Scientist: The target is a Rap1a immunity protein domain-containing protein from Enterobacteriaceae.

Target sequence: MSADRFAKAWLSKTNERERIKANMYLLGVVDASEGTAWCKGRPFLPNTLHEFLYSRFANLSKQQGDERASKIIIDGMKELRPCKKESDK

Starting nanobody, numbered sequentially along the chain: QVQLVETGGGLVQAGGSLRLSCAASGNISAFNSMGWYRQAPGKQRELVAAIFLSGSIYYADSVQGRFTISRDNAKNAVYLQMNSLTPEDTAVYFCNANWRYGGPSSGKYGYWGQGTQVTVSS

The predicted pose of the binder on its target:
Amino acid sequence: MSADRFAKAWLSKTNERERIKANMYLLGVVDASEGTAWCKGRPFLPNTLHEFLYSRFANLSKQQGDERASKIIIDGMKELRPCKKESDK
Amino acid sequence: QVQLVETGGGLVQAGGSLRLSCAASGNISAFNSMGWYRQAPGKQRELVAAIFLSGSIYYADSVQGRFTISRDNAKNAVYLQMNSLTPEDTAVYFCNANWRYGGPSSGKYGYWGQGTQVTVSS
Repeated sequence: MSADRFAKAWLSKTNERERIKANMYLLGVVDASEGTAWCKGRPFLPNTLHEFLYSRFANLSKQQGDERASKIIIDGMKELRPCKKESDK
Repeated sequence: QVQLVETGGGLVQAGGSLRLSCAASGNISAFNSMGWYRQAPGKQRELVAAIFLSGSIYYADSVQGRFTISRDNAKNAVYLQMNSLTPEDTAVYFCNANWRYGGPSSGKYGYWGQGTQVTVSS
């Protein structure tokens, strides 16, 4: 879904049903991208992920609003849990 | 307009310590998060530490136990105490801040300082 649609649902203060649906979308994106975009085996930070992504969806530019929400979510996971390969061995 | 000013960078020997400061100019009263990123030559910028409005703190695995982030709300400043430095910590360190809602940005994902160089010699 677009980042703008996701942000409207996920940050809604009045529509719990929309917040729940958006949170399930987020968890699905995180699960599906494990091992390719971010790395399994490191401690997952559930509250940190929500806090880290909050400002990104709260402050979307017009161009960012038209991007896929999954891209912004994956960008955040890459920063919090990068897949850094051991190339020095 | 809000500007972030990093101070405290410099040259230090391995095993040494530095304290970075990031002060915001202007009237910033409601950042959702503030944090530190670093970029070594030829590498992508990486998240080092962040402190959130809730008081929650994040550290990258590579700095856990050696670096401490703290926030002084009265001064609208964030600090990074860096202990037990190694040459691998050599980078330009950038302060990043994100408005809670509707704030302008100086780059992708929030406001960014100009950076301060940290060089750790062996």

Every structure and outcome here is a computed prediction, with no laboratory measurement behind it.

The first candidate combines Y58F and Y101R. In CDR2, Tyr58 hydrogen-bonds to target Arg81 and the backbone of Leu80, which it also packs against. In CDR3, Tyr101 grazes target Ala58 and Asn59. How is binding affected?

Colleague: Predicted binding improves, so this becomes the working design. Phe58 gives up the hydrogen bonds but rests against target Thr48, Leu80 and Arg81, while Arg101 stays peripheral. The binder's Lys108 and Tyr109 lose target Asp75, and Lys108 no longer sits near the like-charged target Lys71. Nonpolar packing may help, but neither mutation is isolated.

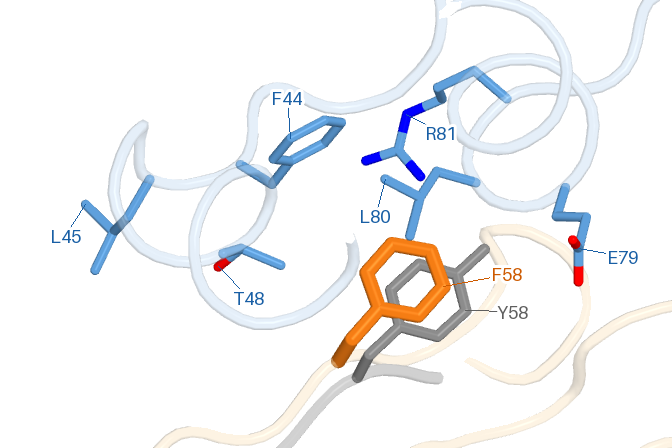
Y58F near target Thr48, Leu80 and Arg81, with the old side chain gray, the new one orange and target residues blue. Only one of the repeated predictions is pictured each time, with dashes for its possible hydrogen bonds; the description keeps to bonds found in a majority of the models.

Scientist: Next come G103L and Y109D, in CDR3. Gly103's backbone hydrogen-bonds to target Asn59, and Tyr109 lies against target Arg56. Do they raise affinity, lower it or leave it alone?

Colleague: Predicted affinity falls sharply, and no reliable pose emerges. Leucine may restrict a loop that needs glycine's flexibility, or aspartate may be a poor substitute for a ring.

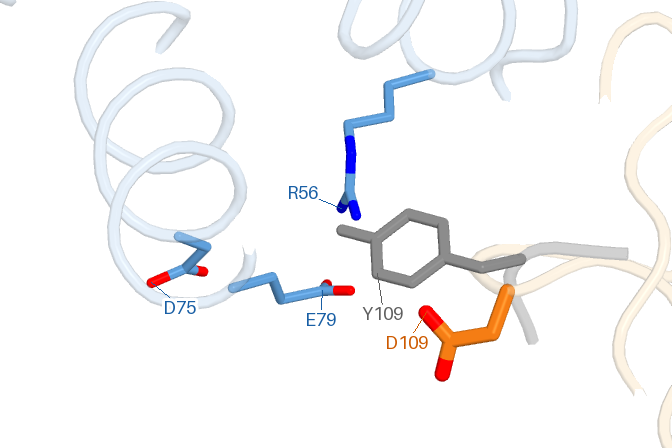
Y109D with target Arg56, Asp75 and Glu79.

Scientist: Trp99 in CDR3 makes backbone hydrogen bonds to target Ser55 and Asn59. Does W99L improve recognition?

Colleague: Yes, predicted recognition improves, and the mutation stays. Leu99 keeps only the Asn59 bond, and the binder's Gly103 loses its own. However, binder Asn32 now packs against target Ser55, and binder Arg100 packs and hydrogen-bonds with target Tyr54. A smaller side chain may let the loops settle better.

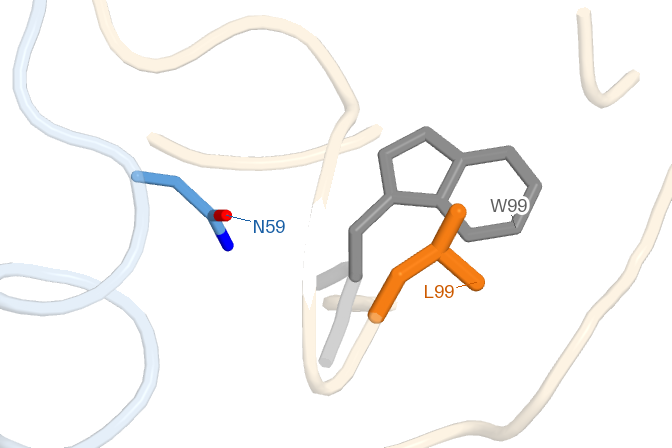
W99L beside target Asn59.

Scientist: Now S56N and I57T in CDR2, with Y109W. Ser56 hydrogen-bonds to target Glu51, Ile57 has no consistent contact, and Tyr109 rests on target Arg56. Is binding enhanced?

Colleague: Yes, in the prediction, and all three join the working design. Asn56 bonds to both target Thr48 and Glu51, while Thr57 stays clear. Trp109 spreads across target Arg56, Leu60, Gln64 and Ile72, though binder Asn98 loses its packing on target Ser55. The longer amide and broader ring are both plausible contributors.

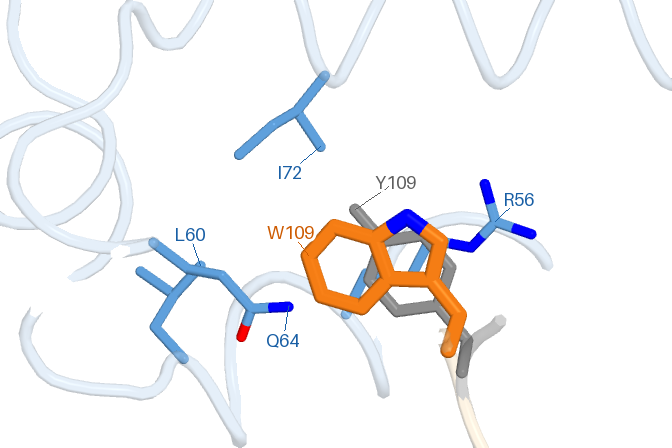
Y109W among target Arg56, Leu60, Gln64 and Ile72.

Scientist: How would you characterise S54V, Y59H and R100T? Ser54 in CDR2 hydrogen-bonds to target Glu51, Tyr59 has no regular partner, and Arg100 now only brushes target Tyr54, Ala58 and Asn59.

Colleague: Strongly unfavourable for predicted binding, with no dependable pose. Valine lacks the hydroxyl that bonds to Glu51, though the other mutations could also matter.

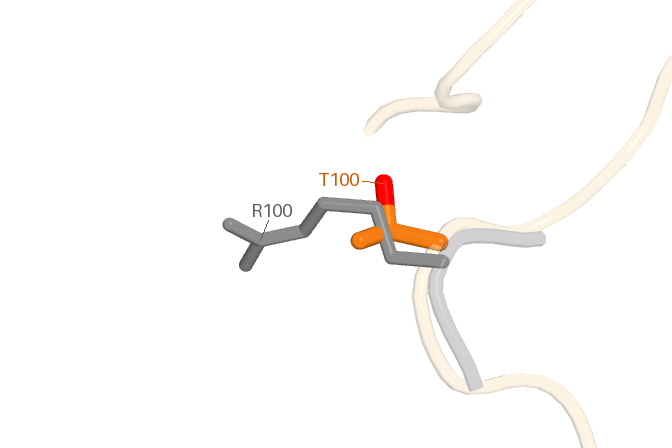
R100T, with no target residue near enough to draw.

Scientist: Where do S54M, F58M and W109K fall? They replace the hydroxyl at target Glu51, the ring on target Thr48 and Leu80, and the indole over the target's Leu60 patch.

Colleague: They are heavily affinity-reducing in the model, which cannot place the binder with confidence. Altering three contact sites together probably removes too much support.

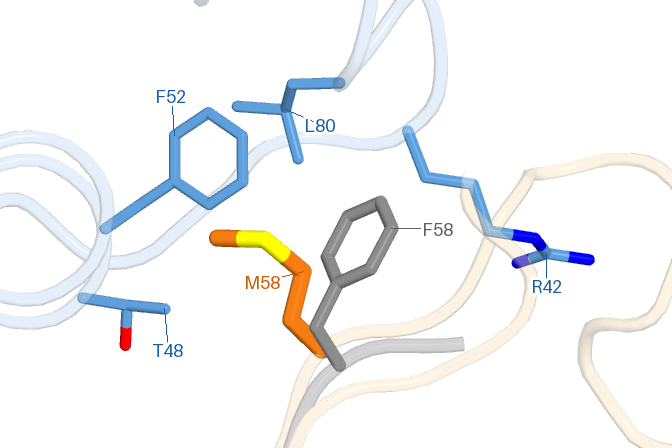
F58M with target Arg42, Thr48, Phe52 and Leu80.

Scientist: Do F58Y and W109H improve recognition? Phe58 packs against target Thr48 and Leu80, and Trp109 covers target Arg56, Leu60, Gln64 and Ile72.

Colleague: No, predicted recognition is much worse. Tyr58 regains its bonds to target Leu80 and Arg81 but loses Thr48, and His109 reaches only Arg56. The restored bonds apparently cannot make up for the lost packing.

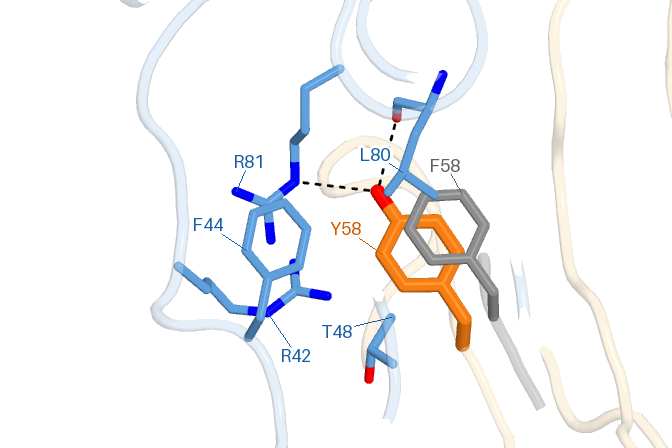
F58Y near target Thr48, Leu80 and Arg81.

Scientist: Take F58L, N98I and G102Q. Phe58 sits on target Thr48 and Leu80, Asn98 skims target Ser55, and Gly102's backbone bonds to target Asn59. Is binding stronger?

Colleague: No, it is predicted to be greatly diminished. Leu58 packs against target Phe44, Phe52 and Leu80, and Ile98 against Ser55, but Gln102 loses the backbone bond. Binder Asn32 and Asn56 also lose bonds to target Glu51 and Thr48, respectively. Those losses seem to outweigh the new packing.

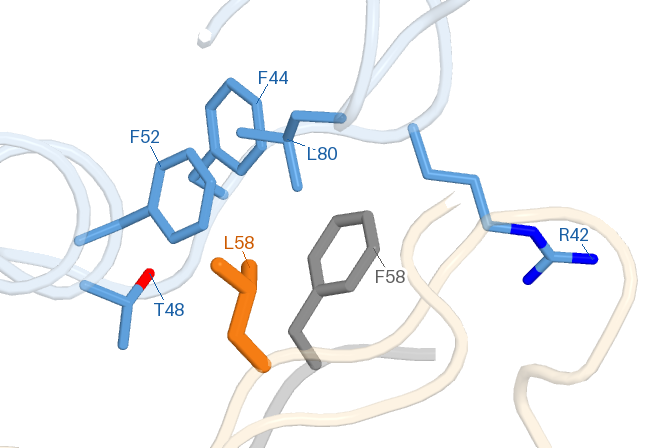
F58L with target Phe44, Thr48, Phe52 and Leu80.

Scientist: What is the effect of S54N with N98I? Ser54 bonds to target Glu51, while Asn98 hardly meets target Ser55.

Colleague: Predicted binding suffers badly, and the pose is uncertain. Asparagine can donate a hydrogen bond, so size may matter at binder position 54. However, N98I also appears in the previous candidate and could be responsible.

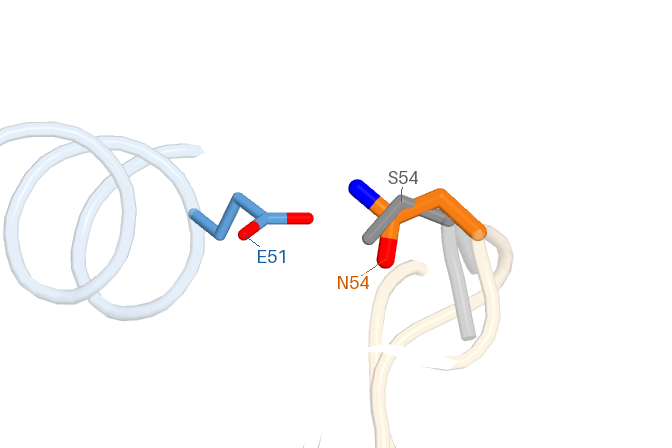
S54N by target Glu51, with the variant laid onto the earlier design's pose.

Scientist: How do you classify S54D, L99Q and R101L? Ser54 bonds to target Glu51, Leu99's backbone bonds to target Asn59, and Arg101 grazes that same asparagine.

Colleague: As strongly affinity-reducing in the prediction, without a trustworthy pose. Aspartate would put a negative charge beside Glu51, a likely repulsion, though the CDR3 mutations may contribute.

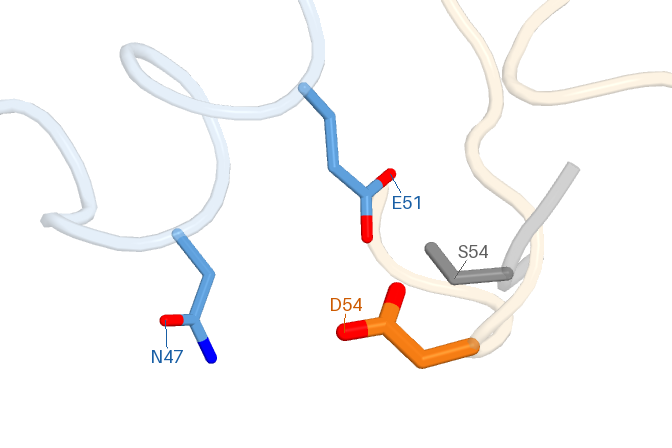
S54D with target Asn47 and Glu51.

Scientist: Is recognition better with F58E, L99I and R101G? Phe58 contacts target Thr48 and Leu80, Leu99 bonds to target Asn59, and Arg101 lightly touches it.

Colleague: No, modelled recognition worsens greatly, although Glu58 keeps that packing and forms salt bridges with target Arg42 and Arg81. Ile99 loses the backbone bond, Gly101 has no lasting contact, and binder Leu47 moves from target Phe52 to Leu80. Burying a charge may cost more than the salt bridges repay.

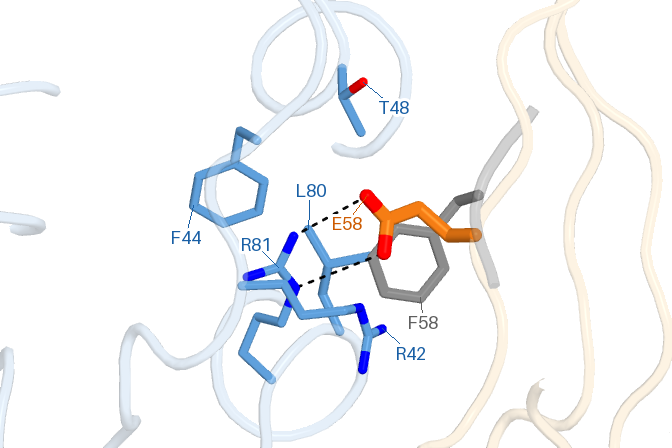
F58E with target Arg42, Thr48, Leu80 and Arg81.

Scientist: Consider L99H, G102T and W109H. Leu99 and Gly102 both bond through their backbones to target Asn59, and Trp109 spans the target's Leu60 patch. Do they enhance binding?

Colleague: No, computed binding drops steeply. Both Asn59 bonds disappear, Thr102 rests on target Ala58, and His109 again contacts only Arg56. CDR3 appears to lose its main anchors despite some new contacts nearby.

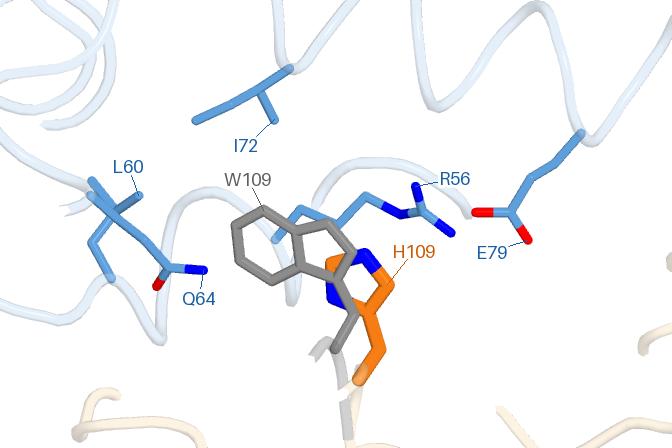
W109H with target Arg56, Leu60, Gln64 and Ile72.

Scientist: The binder's Phe52, in CDR2, packs against target Glu51 and the target's own Phe52. What does F52K do?

Colleague: It is very unfavourable in the prediction, leaving no credible pose. Lysine could in principle pair with Glu51, but this single mutation suggests that nonpolar packing matters more.

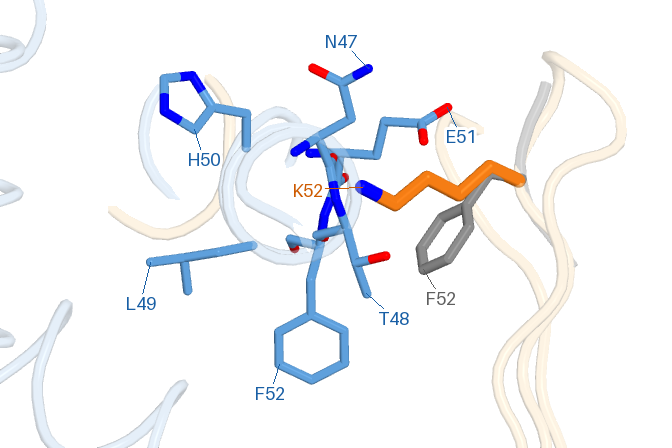
F52K near target Glu51 and Phe52, with the variant laid onto the earlier design's pose.

Scientist: The binder's Tyr59 has no steady contact with the target. Which category fits Y59K?

Colleague: Affinity-reducing by a wide predicted margin, and the binder adopts a different pose. Lys59 has no steady contact either, so contacts don't explain it. The ring may support the nanobody's own structure.

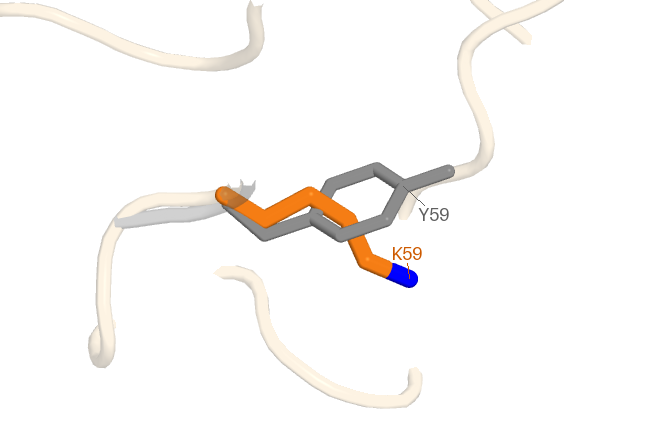
Y59K, with the old binder laid onto the new pose and no target residue close enough to draw.

Scientist: Would F52D, Y59N and L99I aid recognition? Binder Phe52 lies against target Glu51 and Phe52, Tyr59 has no target partner, and Leu99 bonds to target Asn59.

Colleague: No, predicted recognition is far poorer, with no convincing pose. Aspartate removes a ring and probably repels Glu51, and losing Tyr59 may compound that.

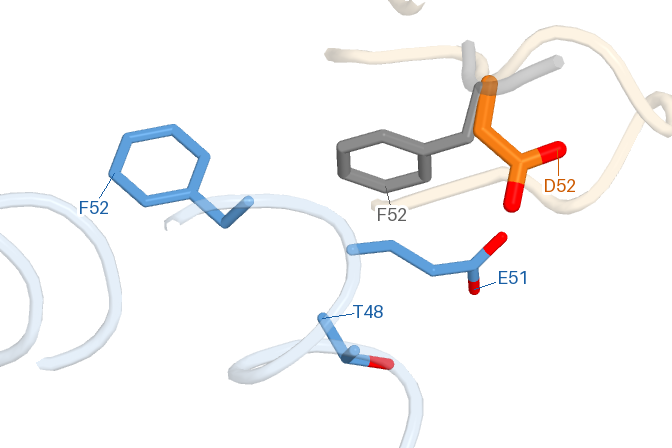
F52D near target Thr48, Glu51 and Phe52, with the variant laid onto the earlier design's pose.

Scientist: Then N32G, F52V and L99I. Asn32 in CDR1 bonds to target Glu51's backbone and packs against target Tyr54 and Ser55. Binder Phe52 contacts target Glu51 and Phe52, and Leu99 bonds to target Asn59. Is binding enhanced?

Colleague: No, predicted binding is diminished, though less drastically. Gly32 loses those contacts, Val52 touches only Glu51, and binder Asn56 loses both hydrogen bonds. Ile99 makes backbone bonds to target Ser55 and Asn59, and binder Ser33 now meets target Phe52, which may partly compensate.

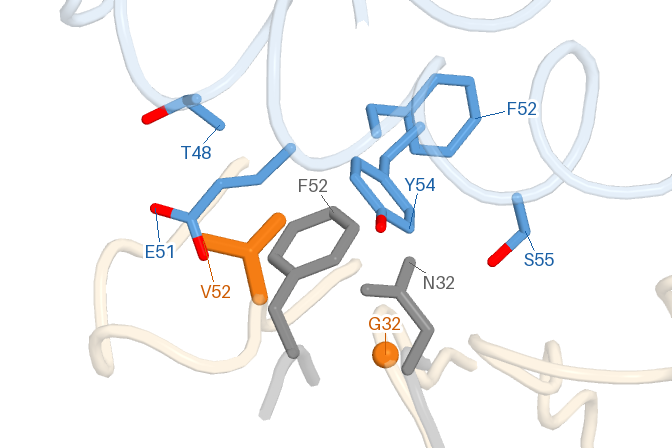
F52V and N32G with target Glu51, Phe52, Tyr54 and Ser55.

Scientist: How about Y59F with L99M? Tyr59 lacks a stable target contact, and Leu99's backbone bonds to target Asn59.

Colleague: Predicted binding is essentially unaltered, so the working design stands. Phe59 just brushes target Arg81, and Met99 keeps the backbone bond. Retaining a ring at 59 and a flexible nonpolar side chain at 99 seems sufficient.

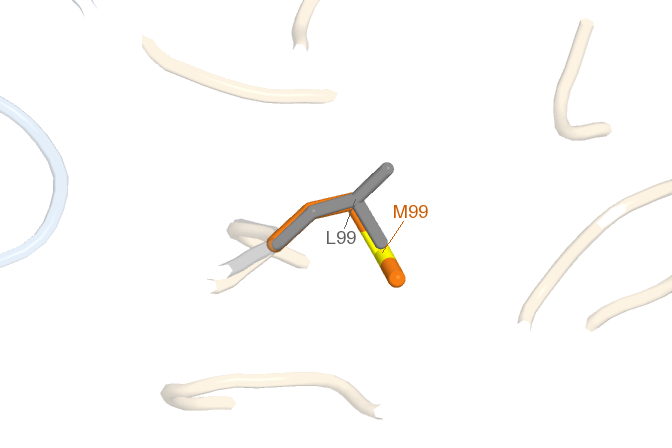
L99M, with no target residue within drawing distance.

Scientist: Which design is best overall?

Colleague: The one carrying S56N, I57T, Y58F, W99L, Y101R and Y109W. It is predicted to bind far better than the start, with a confidently modelled interface.

Its sequence: QVQLVETGGGLVQAGGSLRLSCAASGNISAFNSMGWYRQAPGKQRELVAAIFLSGNTFYADSVQGRFTISRDNAKNAVYLQMNSLTPEDTAVYFCNANLRRGGPSSGKWGYWGQGTQVTVSS

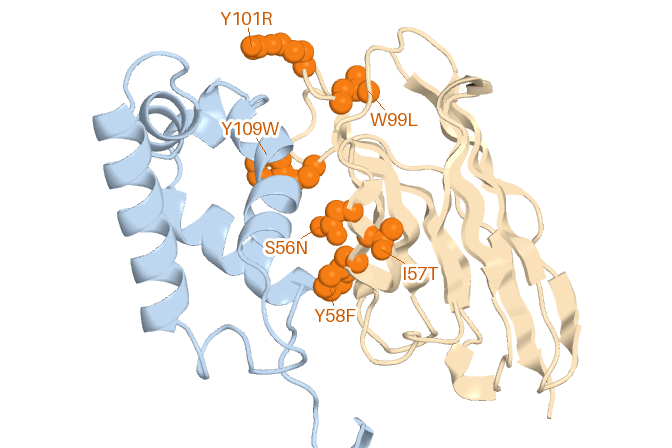
The whole final complex, with the target pale blue, the binder pale orange and side chains that differ from the start as orange spheres.

Scientist: What does this target want from a binder?

Colleague: The predictions favor aromatic packing at three binder positions: Phe52 against target Glu51 and Phe52, Phe58 against Thr48 and Leu80, and Trp109 across Arg56, Leu60, Gln64 and Ile72. They also favor small, neutral hydrogen-bond donors around target Glu51, supplied by binder Asn32, Ser54 and Asn56. In CDR3, leucine or methionine at 99 and glycine at 102 preserve the backbone bonds to target Asn59. In the framework, Leu47 meets target Phe52, Tyr37 meets Glu79, and Asp61 and Gln64 meet Arg42.

The predictions argue against charges at the aromatic sites, replacing Ser54 or the glycines at 102 and 103, and removing the ring at binder position 59 despite its lack of steady contacts. Most of this evidence comes from combined mutations, with only W99L, F52K and Y59K assessed alone.